# Reading a nanobody interface on an ArsR-type domain

The target is a protein from Rhizocola hellebori with an ArsR-type helix-turn-helix domain, a fold typical of bacterial transcription regulators, and the sequence here may be just that domain. Its binding site spans helical surfaces, neighbouring strands and connecting loops.

Target sequence: MAAAKTVQPSADLSEDDAVKLAAVLRALAHPARLQILSLINAAPGAESNVSELRPFFTMSQPALSKHLAVLLDVQIVLCDKRRSWHWYRLNLPVISELVKQLPG

Starting nanobody (VHH): QVQLVESGGGLVQAGGSLRLSCAASGITFSIISTGWYRQAPGKERELVAGISVSTGITYYADSVKGRFTISRDNAKNTVYLQMNSLKPEDTAVYYCAAIVLVGIIELYWGQGTQVTVSS

Backbone model:
């Protein structure tokens, strides 16, 4: 007990880290964005593109791209360009680390 | 349009360091994030590190964590990649990239800078 002090991430969270954590949580707080993450995770190779995602939604392509931009802005989603397509994949370790920082 | 100009590549011994720079110009207020990709001979281009313009949140590929640091000077629209403890496996052409939202998502690339790490 006395030898190891477990540092609670939320207890030692700096103001700068709290601002970043809040930004990530805001990015996740939308039904369409949660569905986008689910679809990418379920896609072959755990990556997808706008053409594959769009049939699952009734929104316009610009609206879908705006949601992707929100996820990219916090690095929850990563983007590669291959064979003339933009491919999106999840940064799942970041989400896992984020949850560890939450209280309770 | 966004134009990206890279510098800082070169030849370095294993264990050494290099610092890459990339200056963005043009319609820069639409940039969401910037980063570095690399392409070794015979391999696909891979994302190495990224940084969000608005939040400063970073990403690193597992192969470079702890050795590479990405940073950004927002006033200059310049992104840096500090590469420490370089290995021969880091040898590649490094491309600066910008993710931009202009109705759709677009990726803009620099011309690339060669990094060669000799054993």
């Amino acid at each position: 007990m006395a030898a190891a002090k477990t540092v609670q991430p939320s207890a030692d969270l700096s103001e700068d880290d709290a601002v970043k954590l809040a930004a990530v949580l805001r990015a996740l707080a939308h039904p369409a964005r949660l569905q986008i993450l689910s679809l990418i995770n379920a896609a072959p190779g755990a990556e997808s593109n706008v053409s594959e995602l769009r049939p699952f939604f009734t929104m316009s392509q610009p609206a879908l791209s705006k949601h992707l931009a929100v996820l990219l802005d916090v690095q929850i989603v990563l983007c590669d360009k291959r064979r003339s397509w933009h491919w999106y994949r999840l940064n799942l370790p970041v989400i896992s680390e984020l949850v560890k920082q939450l209280p309770g | 349009q966004v134009q990206l100009v890279e510098s800082g590549g070169g030849l370095v011994q294993a264990g050494g360091s290099l610092r890459l720079s990339c200056a963005a110009s043009g319609i820069t207020f639409s940039i969401i994030s910037t980063g570095w990709y690399r392409q070794a001979p015979g391999k696909e281009r891979e994302l190495v590190a990224g940084i969000s313009v608005s939040t400063g949140i970073t990403y690193y590929a597992d192969s470079v964590k702890g050795r590479f640091t990405i940073s950004r000077d927002n006033a200059k629209n310049t992104v840096y990649l500090q590469m420490n403890s370089l290995k021969p496996e880091d040898t590649a052409v490094y491309y600066c990239a910008a993710i931009v939202l202009v109705g759709i998502i677009e990726l803009y690339w620099g011309q690339g800078t060669q990094v060669t790490v000799s054993s």

Residues are numbered sequentially along each chain, not by an antibody scheme. All structures and binding verdicts here come from computation, and none from measurement.

At the start, the nanobody's CDR1 and CDR2 meet the target around D73 and Q75, CDR3 lies along the helix carrying the target's S65, A69 and L72, and the framework faces the target's strand at L78 and C79. Every mutation is in the nanobody, and each mutant is compared with the baseline, the best design up to that point.

## CDR2 and the surface around the target's Q75

Problem: Is predicted binding tighter or looser after I51H?

Solution: Far looser. I51, in CDR2, only grazes the target's Q75, and with histidine there is no reliable model of the complex. So slight a contact does not explain the loss. The isoleucine may support the loop from within, a job that suits a polar ring poorly.

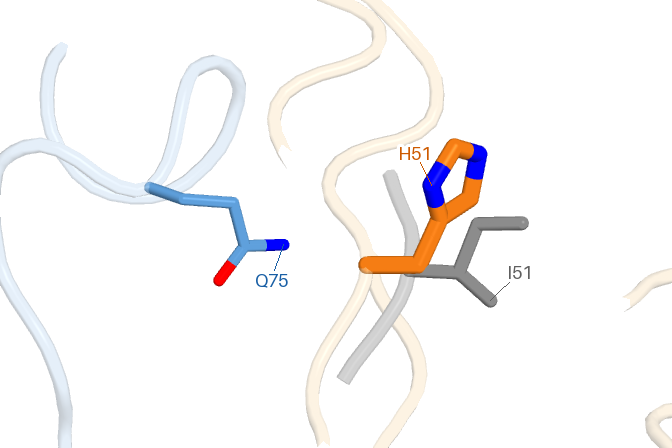
I51H laid onto the baseline pose near Q75, with the old side chain gray, the new one orange and target residues blue. Each close-up shows one of several predicted models, with close polar atoms joined by dashes; the description keeps to bonds found in a majority of the models.

Problem: Is any binding penalty predicted from Y59K/G103Y?

Solution: Yes, a large one. Y59 in CDR2 rests against the target's Q75, L78 and N91, while G103 in CDR3 brushes its P62 and S65. The mutant cannot be placed with confidence. Losing a broad ring or adding bulk at a glycine could each be responsible.

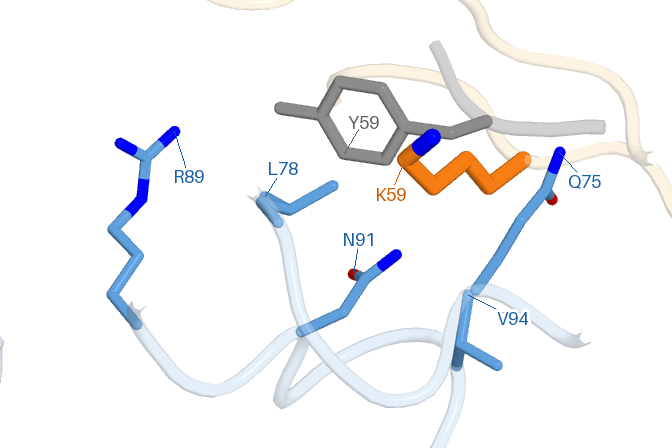
Y59K with the target's Q75, L78, R89 and N91.

Problem: Is Y59N/I104K expected to bring a gain of affinity?

Solution: No, predicted affinity falls sharply. Asparagine is too small to cover the surface that Y59 does, and lysine adds a charge where CDR3's I104 skims the target's Q61 and S65. No dependable pose emerges, and the two effects cannot be separated.

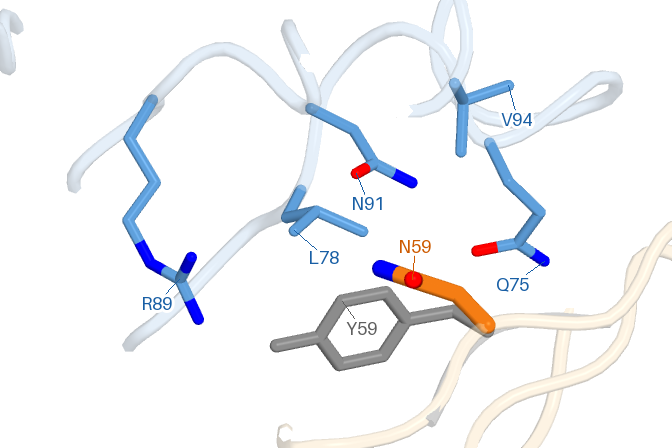
Y59N laid onto the baseline pose near the target's Q75, L78, R89 and N91.

Problem: What does I57P/I104D do to the nanobody's predicted affinity?

Solution: It lowers it greatly. I57 in CDR2 nestles against the target's K20, V74 and Q75, and the mutant's placement is uncertain. Proline shortens that nonpolar side chain and constrains the backbone, while aspartate puts a charge at the light contact made by I104. Either could do the damage.

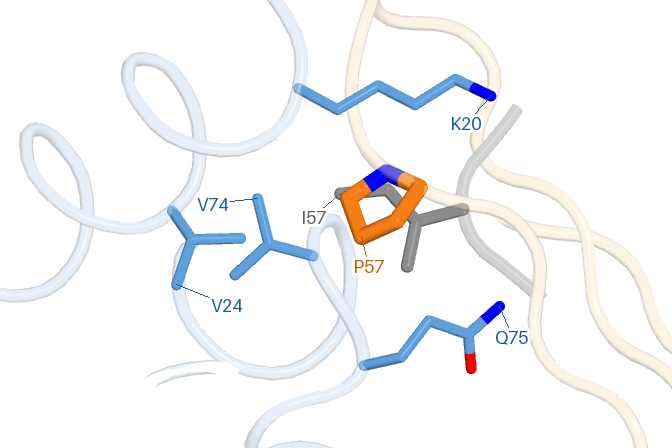
I57P with the target's K20, V24, V74 and Q75.

Problem: Is this binder improved by G56L?

Solution: It appears so: predicted binding strengthens. Position 56 in CDR2 touches the target's K20 only lightly, whether it holds glycine or leucine, so the contacts do not account for the gain. Leucine may restrict a flexible loop to a useful shape. G56L joins the baseline.

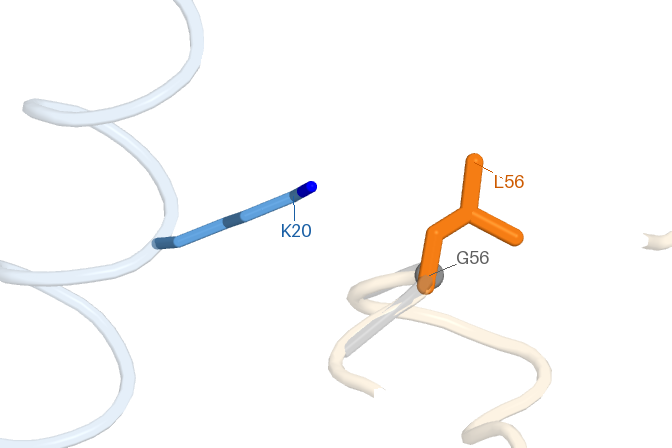
G56L beside the target's K20.

## CDR1, CDR3 and the target's strands

Problem: Is modelled binding tighter or looser after S33V/I104P?

Solution: Much looser. S33 in CDR1 sits at the fringe of the target's Q75, and in this baseline I104 leans on the target's Q61. The mutant finds no convincing pose. Valine removes a hydroxyl near a polar residue and proline could bend CDR3, but neither is tested alone.

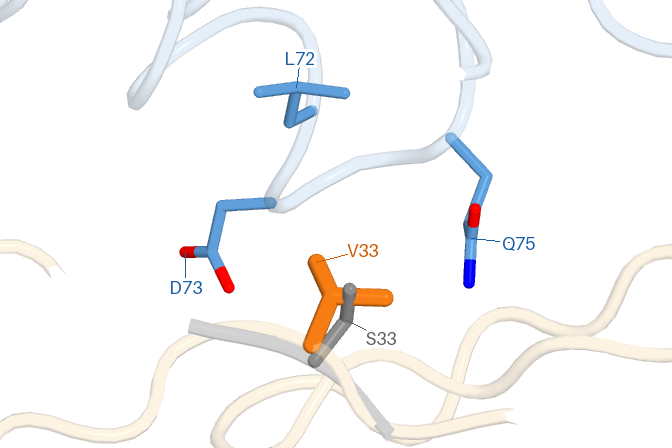
S33V laid onto the baseline pose near the target's L72, D73 and Q75.

Problem: Is any binding penalty predicted from G103D/L107M?

Solution: None; the prediction is a bonus. D103 grazes the target's P62 and S65, just as glycine does. Further along CDR3, L107 contacts the target's H86, whereas M107 reaches C79 and D80 as well.

The framework also engages more closely. The nanobody's Y37 now lies against the target's D80, and its R45 forms a salt bridge with D80 and a hydrogen bond to the backbone of K81. Flexible methionine may fit the strand better than branched leucine, although the credit belongs to the pair. Both mutations join G56L in the baseline.

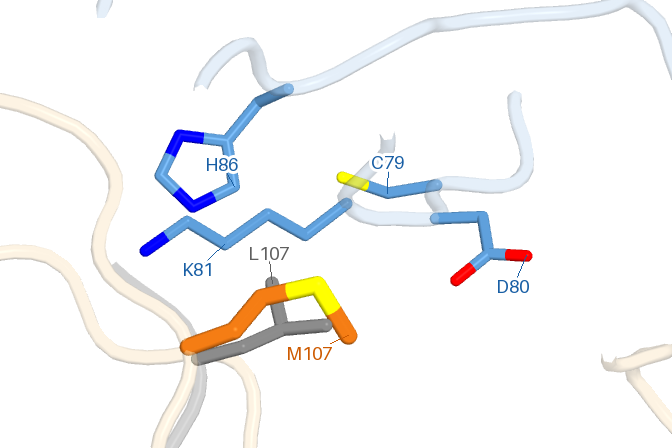
L107M with the target's C79, D80, K81 and H86.

Problem: Is V100D expected to be a gain-of-affinity substitution?

Solution: No, it greatly reduces predicted affinity. Neither valine nor aspartate at this CDR3 position makes a lasting target contact. Yet the nanobody's Y37 and R45 let go of the target's D80, and R45 loses its bond to K81.

New contacts, from the nanobody's S33, E44 and W109 to the target's Q75, R82 and K81 respectively, do not compensate. The charge perhaps disturbs the packing of CDR3 and shifts the whole interface.

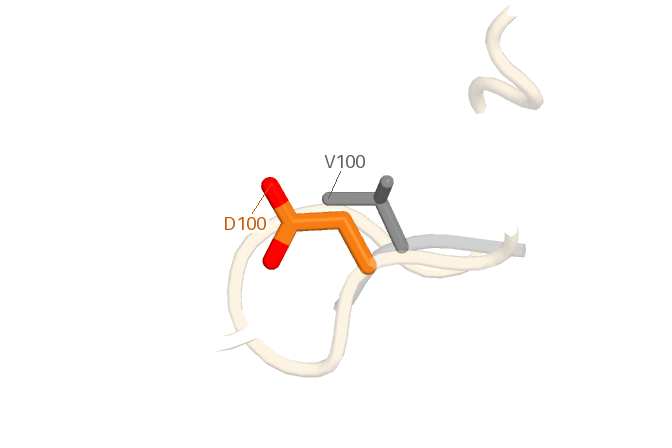
V100D, with no target residue close enough to be drawn.

## The loops around the target's D73

Problem: What does G50Y/L56M do to computed affinity?

Solution: It lowers it steeply. In CDR2, G50 has a glancing contact with the target's Q75, and L56 has one with K20. The mutant yields no trustworthy complex. A tyrosine could crowd the space beside Q75, but the simultaneous loss of L56 prevents a firm attribution.

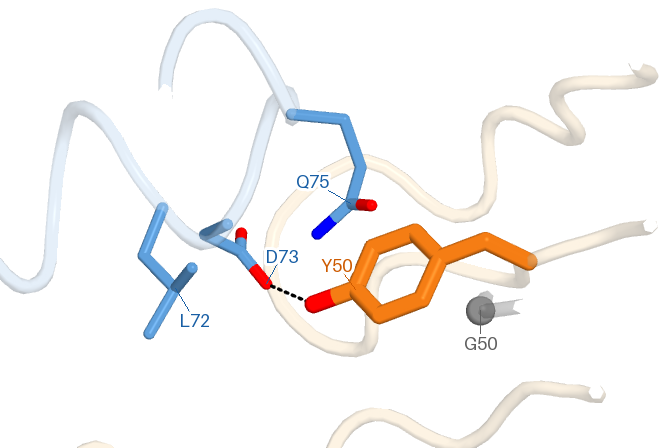
G50Y with the target's L72, D73 and Q75.

Problem: Is this binder improved by S52D?

Solution: It appears not; predicted binding is far worse. S52 in CDR2 sits against the target's D73 and hydrogen-bonds to both its side chain and its backbone. With aspartate, the pose is no longer well defined. The likely reason is that a hydrogen-bond donor gives way to a negative charge facing another negative charge.

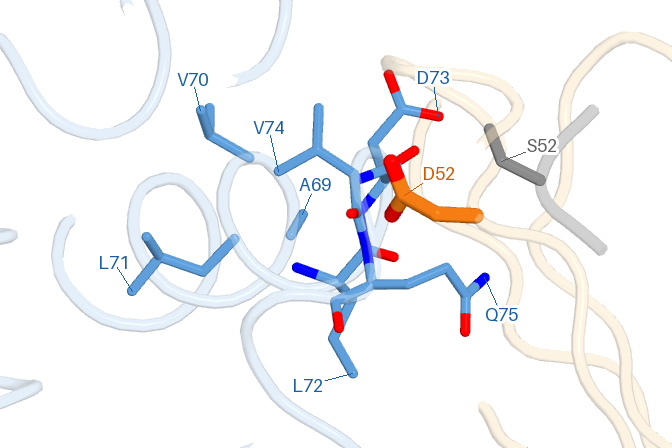
S52D laid onto the baseline pose near the target's A69, L72, D73 and Q75.

Problem: Is predicted binding tighter or looser after I32N?

Solution: Looser by a wide margin. I32 in CDR1 covers the target's A69, L72 and D73, but asparagine keeps only D73. The nanobody's S52 also loses its hydrogen bond to the D73 side chain, and R45 loses its links to the target's D80 and K81. A polar amide seems a poor match for the nonpolar patch, with effects that spread across the interface.

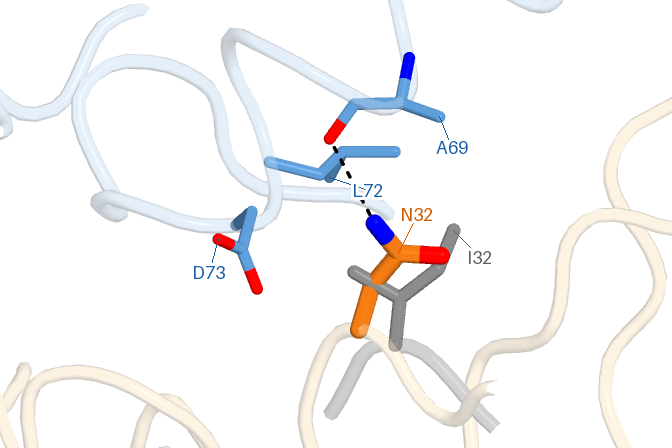
I32N with the target's A69, L72 and D73.

Problem: Is any binding penalty predicted from I31D/V53R?

Solution: Yes, a heavy one. Position 31 in CDR1 has no steady target contact before or after. In CDR2, V53 merely brushes the target's D73, whereas R53 forms a salt bridge and a backbone-to-backbone hydrogen bond with it. The nanobody's E44 also pairs with the target's R82, and its L56 and I105 reach V19 and L68 respectively.

However, the neighbouring I32 loses its hold on the target's A69, L72 and D73. The new contacts apparently cannot replace that packing, though it is unclear which mutation dislodges it.

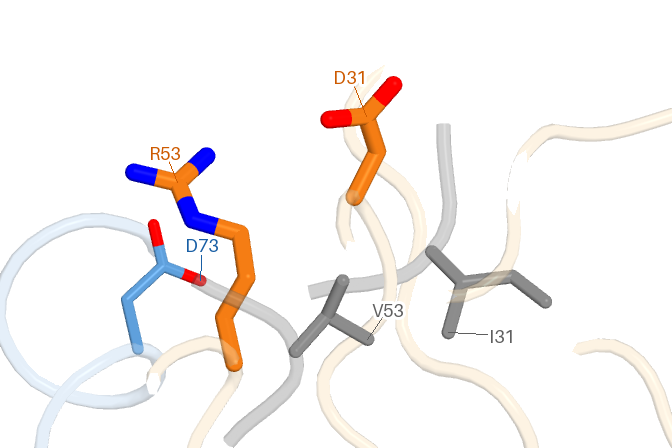
V53R and I31D with the target's D73.

Problem: Is I57L/D103L expected to bring a gain of affinity?

Solution: No, predicted affinity drops a long way. Leucine changes the branching of the side chain that fits against the target's K20, V74 and Q75. At 103 it puts a nonpolar group in place of a charge near the target's P62 and S65. The complex cannot be modelled reliably, and this mutant alone does not say which change matters.

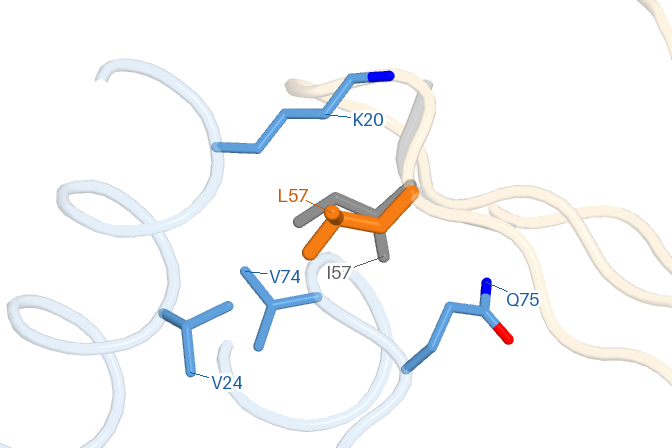
I57L laid onto the baseline pose near the target's K20, V24, V74 and Q75.

Problem: What does I32M do to the nanobody's predicted affinity?

Solution: It lowers it substantially. Methionine keeps the contacts with the target's A69, L72 and D73, and the nanobody's I105 even gains the target's L68 and Y88, so the contacts leave the loss unexplained. Taken with I32N, this suggests that position 32 needs the compact, branched shape of isoleucine as well as its nonpolar character.

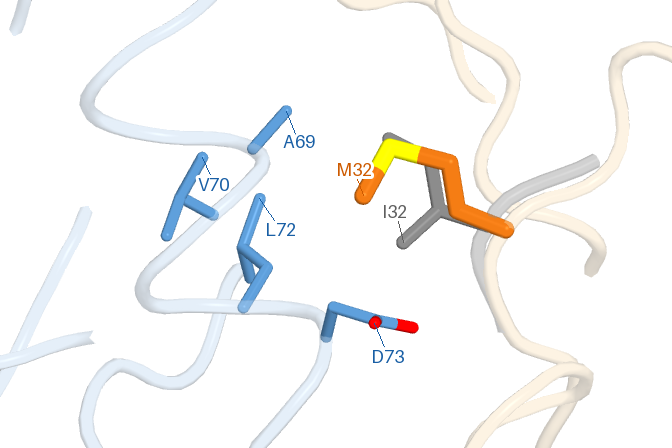
I32M with the target's A69, V70, L72 and D73.

Problem: Is this binder improved by I32N/I104P?

Solution: It appears not; modelled binding worsens severely. The mutations replace the isoleucine on the target's A69, L72 and D73 and the one on its Q61, and no credible pose results. I32N is already very costly alone, so this says little about proline at 104, except that it offers no rescue.

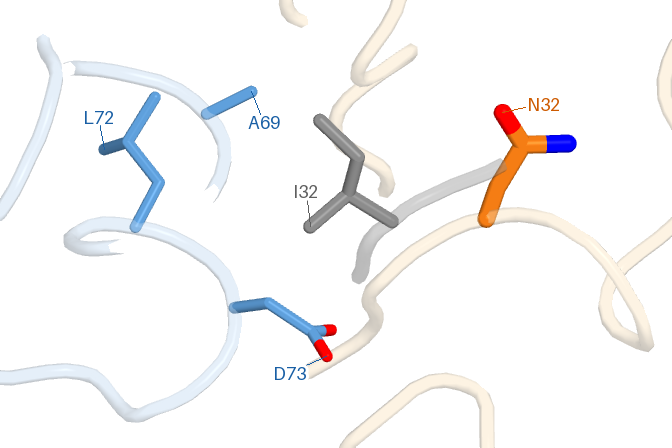
I32N, from the I32N/I104P mutant, with the target's A69, L72 and D73.

## CDR3 and CDR2 across the site

Problem: Is predicted binding tighter or looser after L101F?

Solution: Looser. Leucine and phenylalanine at this CDR3 position both lie on the target's S65, K66 and A69, but the surroundings shift. The nanobody's I32 loses the target's D73, I104 loses Q61, and I105 trades A69 for L68 and Y88. The backbone of the nanobody's G50 gains a hydrogen bond to the target's Q75. The larger ring probably nudges its neighbours out of their best fit.

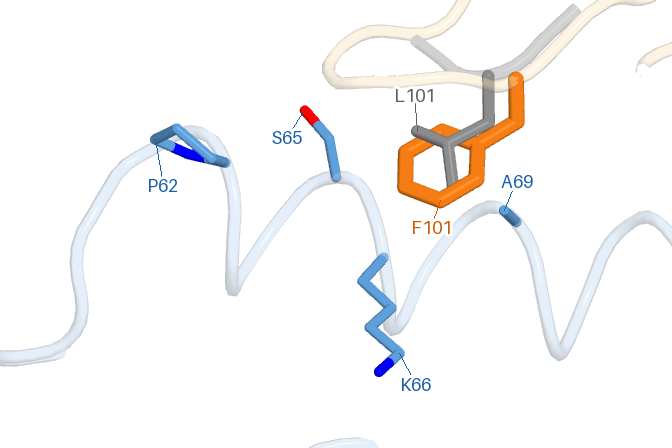
L101F with the target's P62, S65, K66 and A69.

Problem: Is any binding penalty predicted from Y59G?

Solution: Yes, a severe one. In this baseline Y59 rests on the target's L78 and N91, while glycine only comes near Q75. The nanobody's I32, Y37 and I105 also lose the target's D73, D80 and A69 respectively. Its S33 gains a hydrogen bond to Q75 and I105 picks up L68 and Y88, without making up the difference.

This single mutation shows that the tyrosine matters, probably as a broad packing surface. The earlier lysine and asparagine mutants are consistent with that reading.

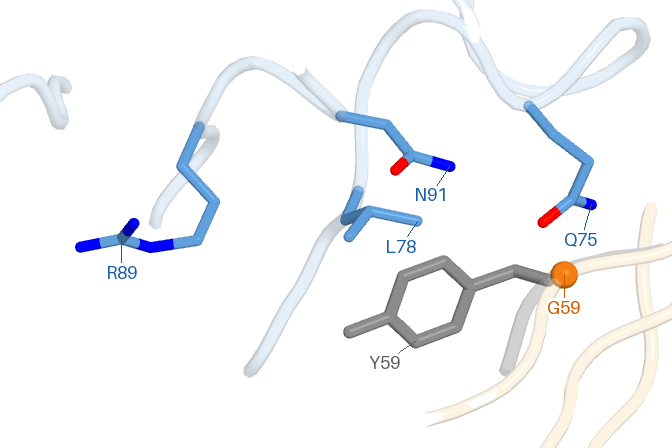
Y59G with the target's Q75, L78, R89 and N91.

Problem: Is D103L expected to be a gain-of-affinity substitution?

Solution: No, it cuts predicted affinity sharply. D103 makes only faint contact with the target's P62 and S65, yet leucine leaves the binding pose unresolved. Glycine and aspartate both suit tight turns, so CDR3 may need that backbone shape more than any contact here. This mutation could by itself explain the result for I57L/D103L, which leaves I57L undecided.

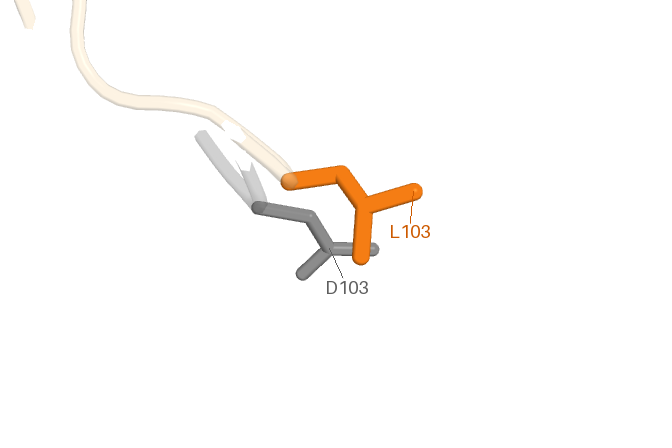
D103L laid onto the baseline pose, with no target residue close enough to be drawn.

Problem: What does V53P do to computed affinity?

Solution: It lowers it drastically. V53 has only a marginal contact with the target's D73, and with proline no pose is convincing. Position 53 lies between the nanobody's S52 and S54, which both hydrogen-bond to D73. Proline's rigid ring and missing backbone NH may distort that arrangement.

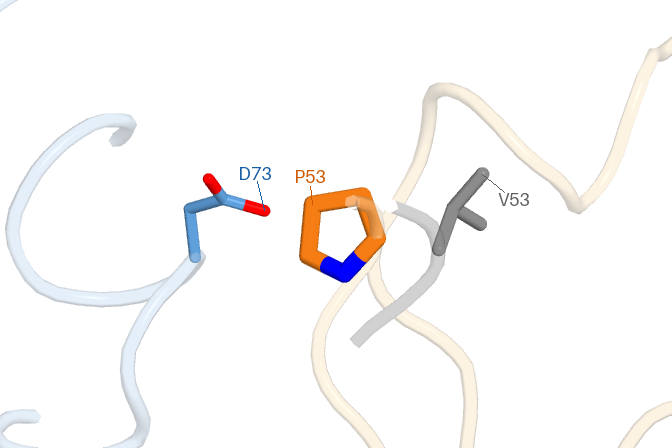
V53P laid onto the baseline pose near the target's D73.

## What this target wants

The best design overall carries G56L/G103D/L107M. Its predicted binding is far better than that of the starting nanobody, and its interface is modelled with confidence.

Final nanobody: QVQLVESGGGLVQAGGSLRLSCAASGITFSIISTGWYRQAPGKERELVAGISVSTLITYYADSVKGRFTISRDNAKNTVYLQMNSLKPEDTAVYYCAAIVLVDIIEMYWGQGTQVTVSS

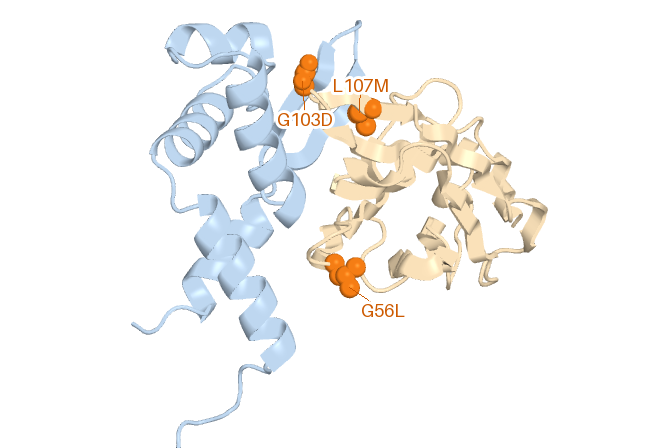
The final complex, with the target pale blue, the nanobody pale orange and the side chains that differ from the start as orange spheres.

The predictions favor small hydroxyl-bearing residues around the target's D73, supplied by the nanobody's S52, S54 and T55. Beside them, the helical patch at the target's A69 and L72 takes branched nonpolar side chains: the nanobody's I32, I99, L101 and I105. Shape appears to count, since methionine at 32 and phenylalanine at 101 keep their own contacts and still fare worse.

On the strands, the predictions favor the nanobody's aromatic Y59 against the target's L78 and N91, with L47 alongside, and its Y37, R45 and M107 around the target's C79 and D80, where R45 supplies the opposite charge. The nanobody's I57 and I104 add packing near the target's V74 and Q61, though neither is mutated alone. Leucine is favored over glycine at 56, and aspartate at 103 is supported in combination with M107.

The predictions argue against a negative charge at 52, a polar residue at 32, stripping the ring from 59 and proline at 53. They also warn against treating lightly engaged positions as free to change: histidine at 51, aspartate at 100 and leucine at 103 each carry a large predicted cost, probably by disturbing the loops that present the contacting residues.